Mutations in a minibinder designed against Frateuria Blc

The target is the outer membrane lipoprotein Blc from Frateuria.

Target sequence: MRQHTGRRPPQRPSSTGNLGSRGVEAVPWLDLDRFLGRWHGVAWLPLPFQRRCAGELTLEYASRDDGLIAVHSACRAGDGSMSEVHGVMRQPERLREPAKLQLRFAPAWLERLRFVWNEHWVIGLDRDYRWAVIGEPQRRYLWILGRDARMDYHLFEELKGIARRMGYDLAPLLLSRQRVD

Starting minibinder sequence: SEEEERELVAFVLEEAIRAVRRKIKAGTFTKENRKAMREALKDPYKKFPDITEPFIKAFKEALKKL

The two are predicted to dock like this:
């Protein structure tokens, strides 16, 4: 049975050159069904419309009947209000690049631009799917995710290291209030 | 809130124009993509014209380069 005898793919070989920031690289494998469900944001580089998010950031992924993935993101702003956005995700290269997902947040009018997709790459992933790091090639957005809202400090530093080695500037990284002990 | 909606609309439009420009430069902007963009421009989002009008202009400019 594949789940019992499946080999985990190797970690991507090091692509670091002189400065260790040659590009953003997705993990080589992703079991999409195990990736689905709710994730808590431990830290993030915010989308512009989520700049006010202070905590309780979630990303929820659920399969749809049409083969796409429903995405729901919510957070609590510093003033206590809740913000929500809905989107659609796809896996355009399921066999060759399973972790290079694509995401679209679209009000009804903008759904006419269905050919426009934002990259949503899994660039770090726990063997047991308990944490993940999501980024994209232009290094504008990042999510450090856990199945739990709280994350061990040393693990968190390691996950920031993944992004930093791929050339992310983490100075503007926002930290969830719920992460702090 | 209306401010959050405005920021979402601006984000989506900015990402869209960036994607369109990349596809045109790479030669991967298809006839289907052009048709979809023309249809969207016929009935632009009306709620935030101060945000959408600059992007409508940018989309029209990009189409002229085809």

All structures and effects on binding described here are computed, not measured.

Binding after p.Lys47Ile, in helix 2 of the binder, is predicted to be weaker. Lys47 has no stable contact with the target, and the mutant cannot be placed reliably, so the contacts do not explain the loss. The starting design remains the parent sequence.

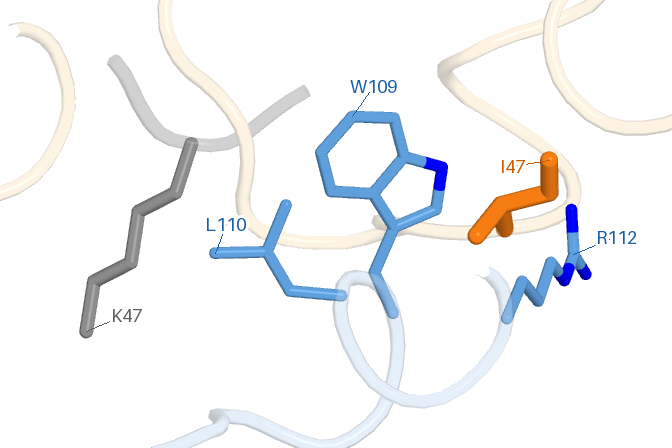
Binder p.Lys47Ile overlaid on the parent pose, with the old side chain gray, the new one orange, and target Trp109, Leu110 and Arg112 blue. In every panel, a dashed line is a polar contact in that particular model; some don't hold up in repeat predictions, and the text doesn't count them.

The mutant combining p.Val12Ile, p.Arg18Trp and p.Phe29Ile is expected to be less able to bind the target. Ile12 adds target Phe105 and Pro107 to the existing Leu110 contact, and Trp18 rests on target Gln138, removing a positive charge near target Arg140. However, binder position 29 loses its contact with target Phe115. That loss may outweigh the gains, but no mutation is isolated, and none is kept.

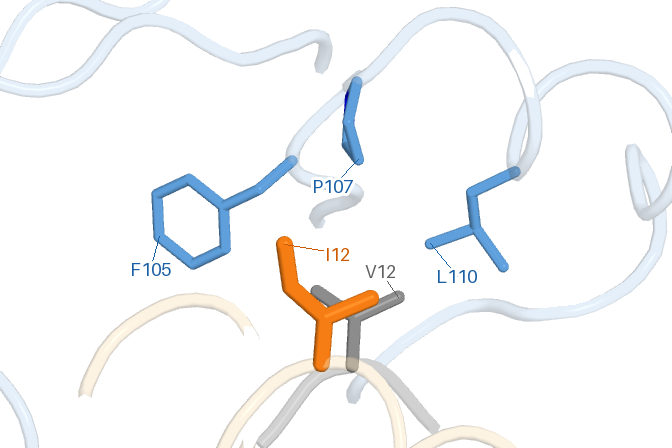
Binder p.Val12Ile with target Phe105, Pro107 and Leu110.

Applied together to the parent sequence, p.Glu15Asp, p.Asn33Met and p.Asp43Glu are predicted to be binding-neutral. Asp15 keeps the salt bridge to target Arg140 and hydrogen-bonds to target Asn118 instead of packing against it. Met33 stays on target Phe115, and the longer Glu43 lies more fully against target Trp109. Gains may be offset by lost contacts from binder Ala36 and Ala40, and the parent is unchanged.

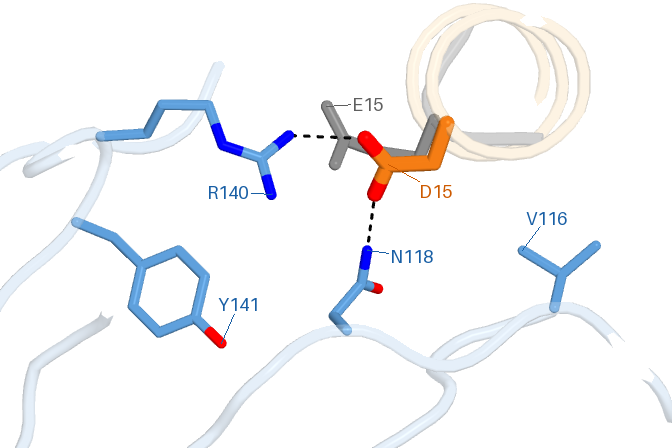
Binder p.Glu15Asp with target Val116, Asn118, Arg140 and Tyr141.

The combination of p.Val12Leu, p.Val20Phe and p.Tyr45His is a large predicted loss for binding. The original residues touch target Leu110, Phe115 and Trp109, respectively, whereas the mutant has no dependable bound arrangement. Crowding at positions 12 and 20 or a more polar ring at 45 could be responsible, and the set is dropped.

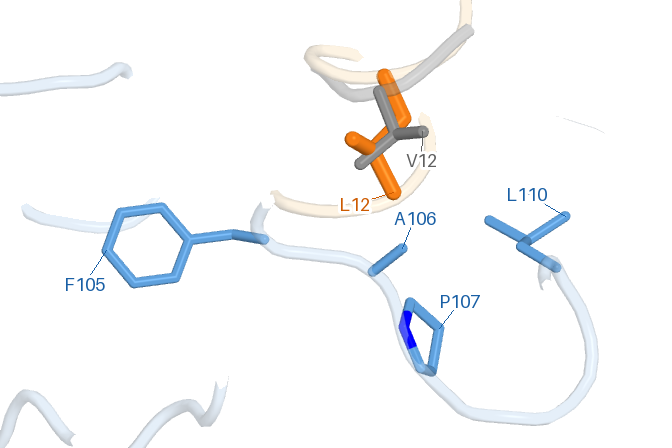
Binder p.Val12Leu with target Phe105, Ala106, Pro107 and Leu110.

With p.Ala16Val, the modelled binder appears to bind about as tightly as before. Valine keeps the contact with target Val116 and also reaches target Leu113. This helix 1 position seems to have room for a slightly larger hydrophobic group without benefiting from it, and alanine stays.

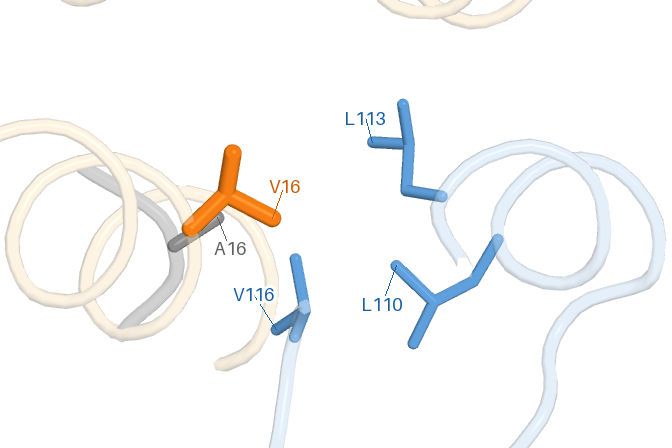
Binder p.Ala16Val with target Leu110, Leu113 and Val116.

Computed binding after p.Glu7Asp is about the same. Glu7 lies against target Phe49, and Asp7 adds a contact with target Pro48 and salt bridges to target Arg51 and Arg52. Surface charge pairs compete with water, which may explain why they bring no net gain. The mutation is not retained.

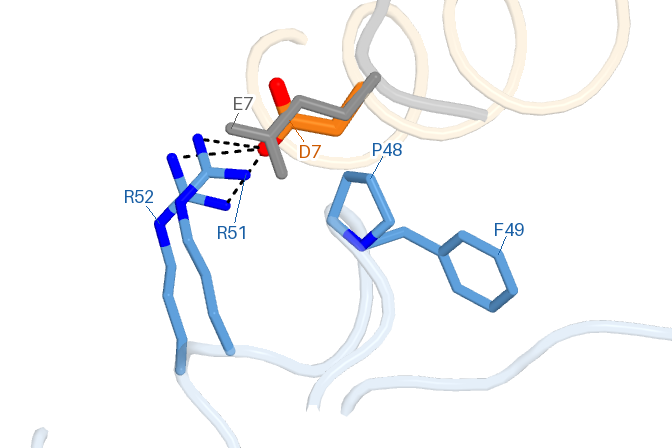
Binder p.Glu7Asp with target Pro48, Phe49, Arg51 and Arg52.

The p.Phe11Arg mutation is predicted to leave the binder far less able to bind. Phe11, in helix 1, sits against target Leu47, Pro48, Phe49 and Tyr141, while the mutant yields no reliable complex. This largely nonpolar patch probably suits an aromatic ring much better than a charged guanidinium group.

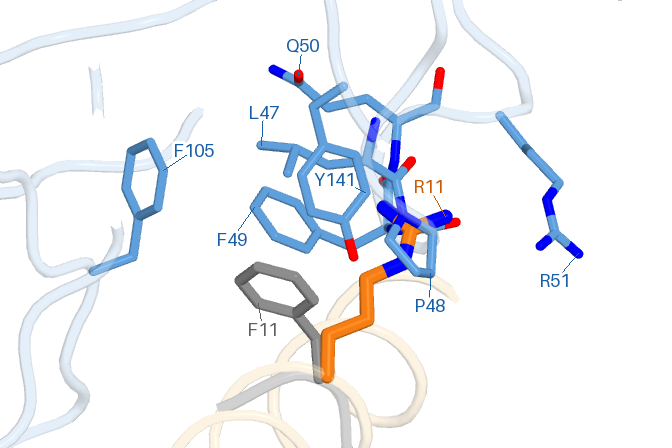
Binder p.Phe11Arg overlaid on the parent pose, with target residues including Leu47, Pro48, Phe49 and Tyr141.

Applied to the parent sequence, p.Asn33Leu favors binding in the prediction. Both side chains touch target Phe115 from helix 2, and leucine is plausibly a better partner for the ring than a polar amide. The effect may also be indirect: binder Glu5 gains packing and a hydrogen bond with target Trp109, and binder Leu8 reaches target Phe105, while binder Val20, Phe29 and Ala36 leave target Phe115. This mutant becomes the parent sequence.

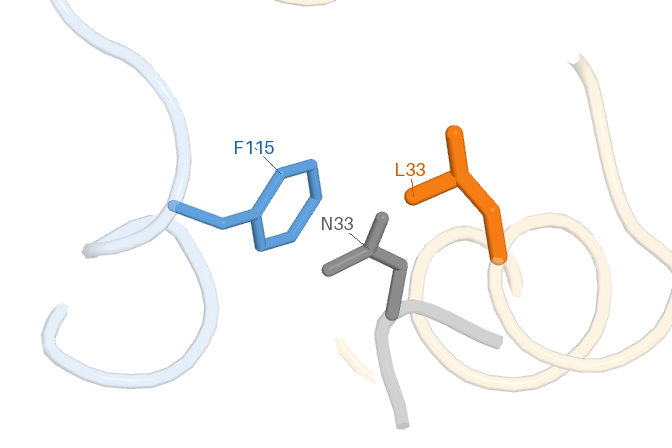
Binder p.Asn33Leu with target Phe115.

Together, p.Leu8Met, p.Phe11Tyr and p.Glu15Asp are a large computed loss for binding. Leu8 contacts target Phe49, Val85, Phe105, Ala106 and Pro107, of which Met8 keeps only Phe49 and Pro107. Tyr11 loses target Asn118 and Tyr141, and Asp15 hydrogen-bonds to target Asn118 but lacks the salt bridge to target Arg140. Since Asp15 is tolerated in an earlier combination, poorer packing at positions 8 and 11 is a plausible cause, though unproven. The set is discarded.

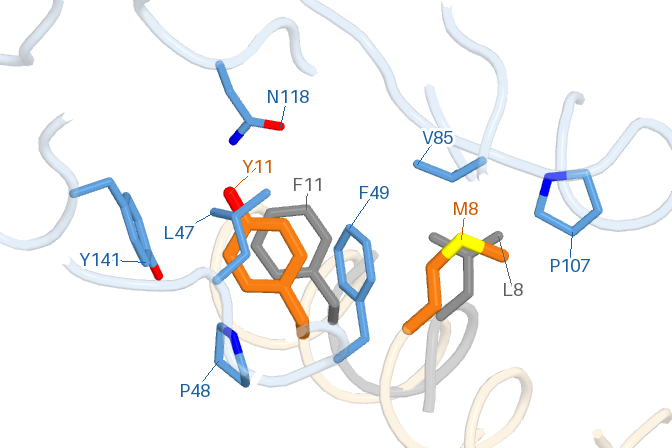
Binder p.Phe11Tyr and p.Leu8Met with target Leu47, Pro48, Phe49, Val85, Pro107, Asn118 and Tyr141.

With p.Phe11Glu, the binder is expected to bind far less tightly. The ring that spans the target surface from Leu47 and Phe49 to Asn118 and Tyr141 is gone, and the binder's placement becomes uncertain. Charges of either sign fare badly here, which suggests a need for nonpolar packing, and Phe11 stays.

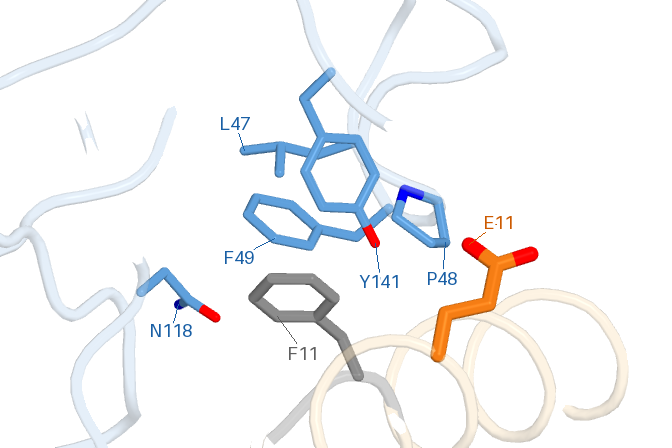
Binder p.Phe11Glu overlaid on the parent pose, with target Leu47, Pro48, Phe49, Asn118 and Tyr141.

Binding after p.Pro44Ala is predicted to be stronger. Pro44 touches target Trp109 and Leu110, whereas Ala44 touches only Trp109, so the direct contacts do not account for the gain. Alanine restores a backbone amide hydrogen and may let helix 2 settle more favorably. Nearby, binder Glu39 replaces Ala40 against target Arg112. The parent sequence now carries Leu33 and Ala44.

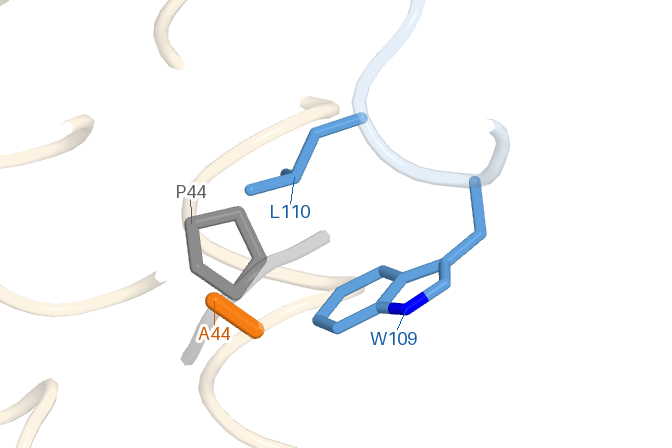
Binder p.Pro44Ala with target Trp109 and Leu110.

In this background, p.Lys47Ile is expected to leave the binder about as able to bind as its parent. Both lysine and isoleucine now rest on target Trp109, presumably through their hydrocarbon portions. The mutation is not kept, but the contrast with its effect on the starting design suggests that the surrounding sequence matters.

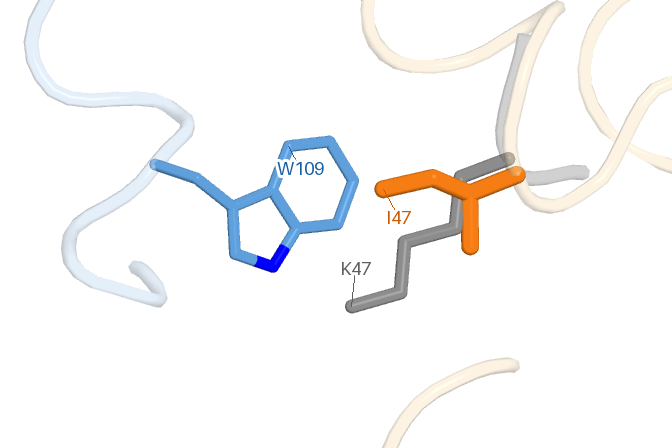
Binder p.Lys47Ile with target Trp109.

Applied to the parent sequence, p.Glu7Asp, p.Glu15Asp and p.Glu39Thr jointly disfavor predicted binding. Asp7 adds a salt bridge to target Arg51, and Thr39 still touches target Arg112. Asp15 keeps its polar bonds to target Asn118 and Arg140 but no longer packs against Asn118, and binder Ala16 loses target Leu113. Extra charge pairing apparently fails to make up for reduced packing, and the parent stands.

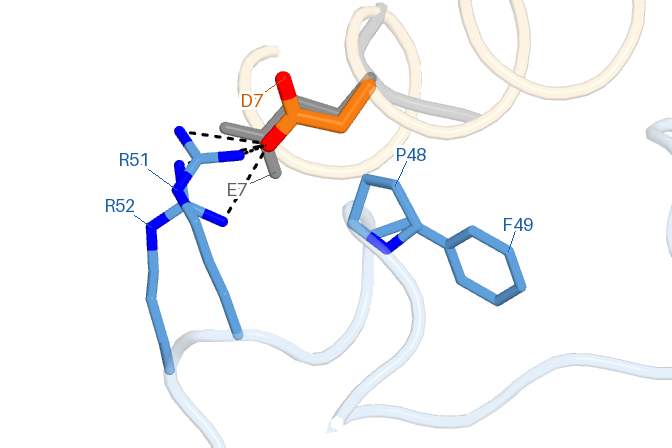
Binder p.Glu7Asp with target Pro48, Phe49, Arg51 and Arg52.

The set of p.Glu4Ile, p.Leu8Ile and p.Phe11Val is a large loss for modelled binding. Ile4 touches target Arg52 and Ser83 but gives up the hydrogen bond to Ser83. Ile8 loses target Ala106 and Pro107, and Val11 reaches only target Pro48 and Phe49. Hydrophobicity alone thus seems insufficient: these beta-branched residues cover less of the target at positions 8 and 11 and are generally poorer helix formers. None is carried forward.

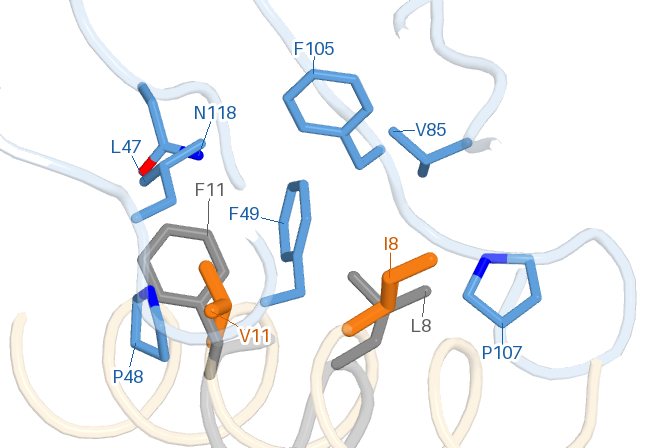
Binder p.Leu8Ile and p.Phe11Val with target Leu47, Pro48, Phe49, Val85, Phe105, Pro107 and Asn118.

With p.Leu33Asn, p.Lys47Ile and p.Phe59Tyr, the binder is predicted to bind more tightly. Positions 33 and 47 keep their respective target partners, Phe115 and Trp109, and position 59 in helix 3 has no persistent target contact before or after. Elsewhere, binder Ala19 and Lys23 meet target Phe115, and binder Met37 replaces Ala16 on target Leu113. A better overall fit to this target loop may explain the gain, which cannot be assigned to one mutation. This mutant becomes the parent sequence, with the original Asn33 restored.

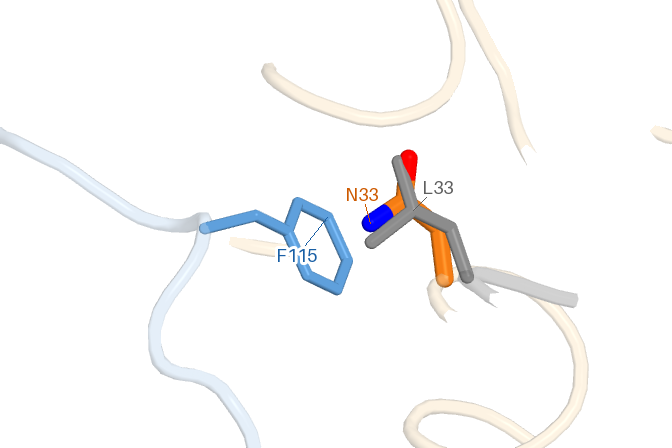
Binder p.Leu33Asn with target Phe115.

Binding after p.Val20Glu is computed to be much weaker. Val20 lies against target Phe115, while Glu20 only grazes it, and binder Ala19, Lys23 and Asn33 also lose the ring. A carboxylate probably disrupts the nonpolar seat that helices 1 and 2 form for this residue, and valine is retained.

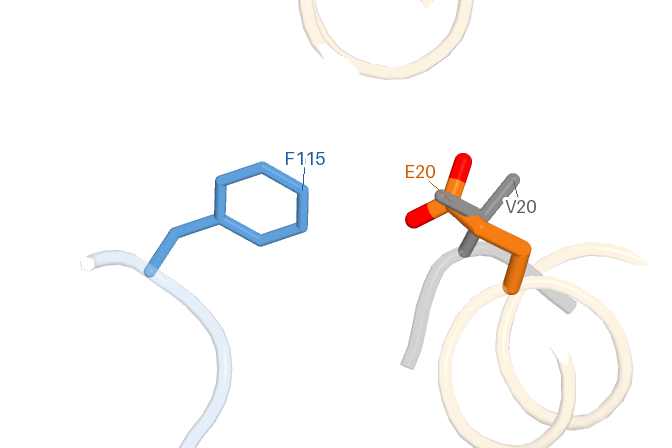
Binder p.Val20Glu with target Phe115.

The mutant carrying p.Lys23Ile, p.Ala36Gly and p.Glu39Asp is predicted to be less able to bind. Ile23 still contacts target Phe115, but Gly36 loses alanine's marginal contact with that ring, and the shorter Asp39 touches target Arg112 without forming the salt bridge. Binder Met37 also separates from target Leu113 and Phe115. The missing charge pair and a helix loosened by glycine could both contribute, and the set is not kept.

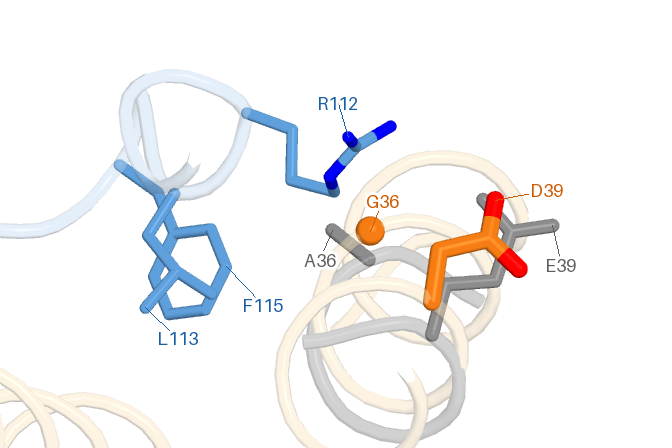
Binder p.Ala36Gly and p.Glu39Asp with target Arg112, Leu113 and Phe115.

Applied to the parent sequence, p.Leu8Asp is expected to strongly disfavor binding. Leucine's packing against target Phe49, Val85, Phe105, Ala106 and Pro107 shrinks to a glancing contact with Phe49, and neighboring binder Glu7 and Val9 lose target Phe49 and Leu110, respectively. A short, charged side chain probably cannot fill this hydrophobic site, and leucine stays.

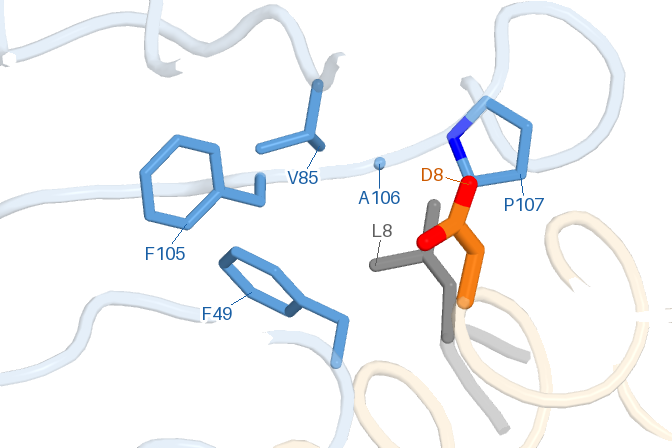
Binder p.Leu8Asp with target Phe49, Val85, Phe105, Ala106 and Pro107.

The best design overall differs from the start by p.Pro44Ala, p.Lys47Ile and p.Phe59Tyr. Its predicted binding is far better than that of the starting design, and its interface is modelled with confidence.

Final sequence: SEEEERELVAFVLEEAIRAVRRKIKAGTFTKENRKAMREALKDAYKIFPDITEPFIKAYKEALKKL

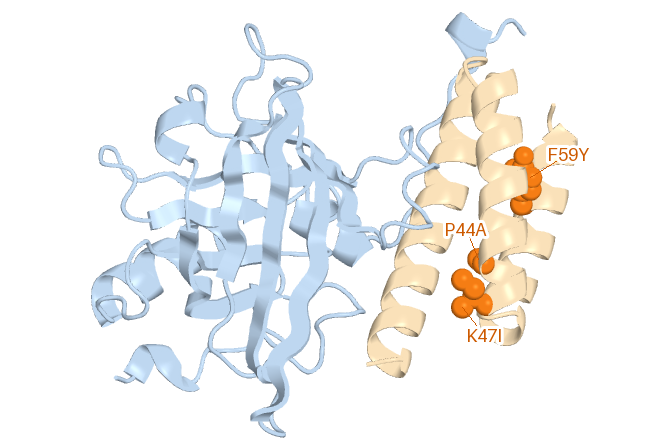
The final complex, with the target pale blue, the binder pale orange and the side chains that differ from the start shown as orange spheres.

The predictions favor a binder with a closely fitted hydrophobic face on helix 1. Leucine at position 8 covers target Phe49, Val85 and Phe105 through Pro107, while phenylalanine at 11 covers target Leu47 through Phe49, Asn118 and Tyr141. A compact nonpolar residue at 20, supported by binder Ala19, Lys23, Asn33 and Met37, seats target Phe115. Beside target Trp109, alanine is favored over proline at binder position 44, whereas the preferred residues at 33 and 47 seem to depend on context.

Around this core, binder glutamates at 7, 15 and 39 pair with target Arg52, Arg140 and Arg112, respectively, and no mutant that shortens them improves predicted binding. The predictions argue most clearly against introducing charge at binder positions 8, 11 and 20. Less directly, because the evidence comes from combined mutations, they also argue against changing the size or branching of these anchors, even when the replacement is hydrophobic.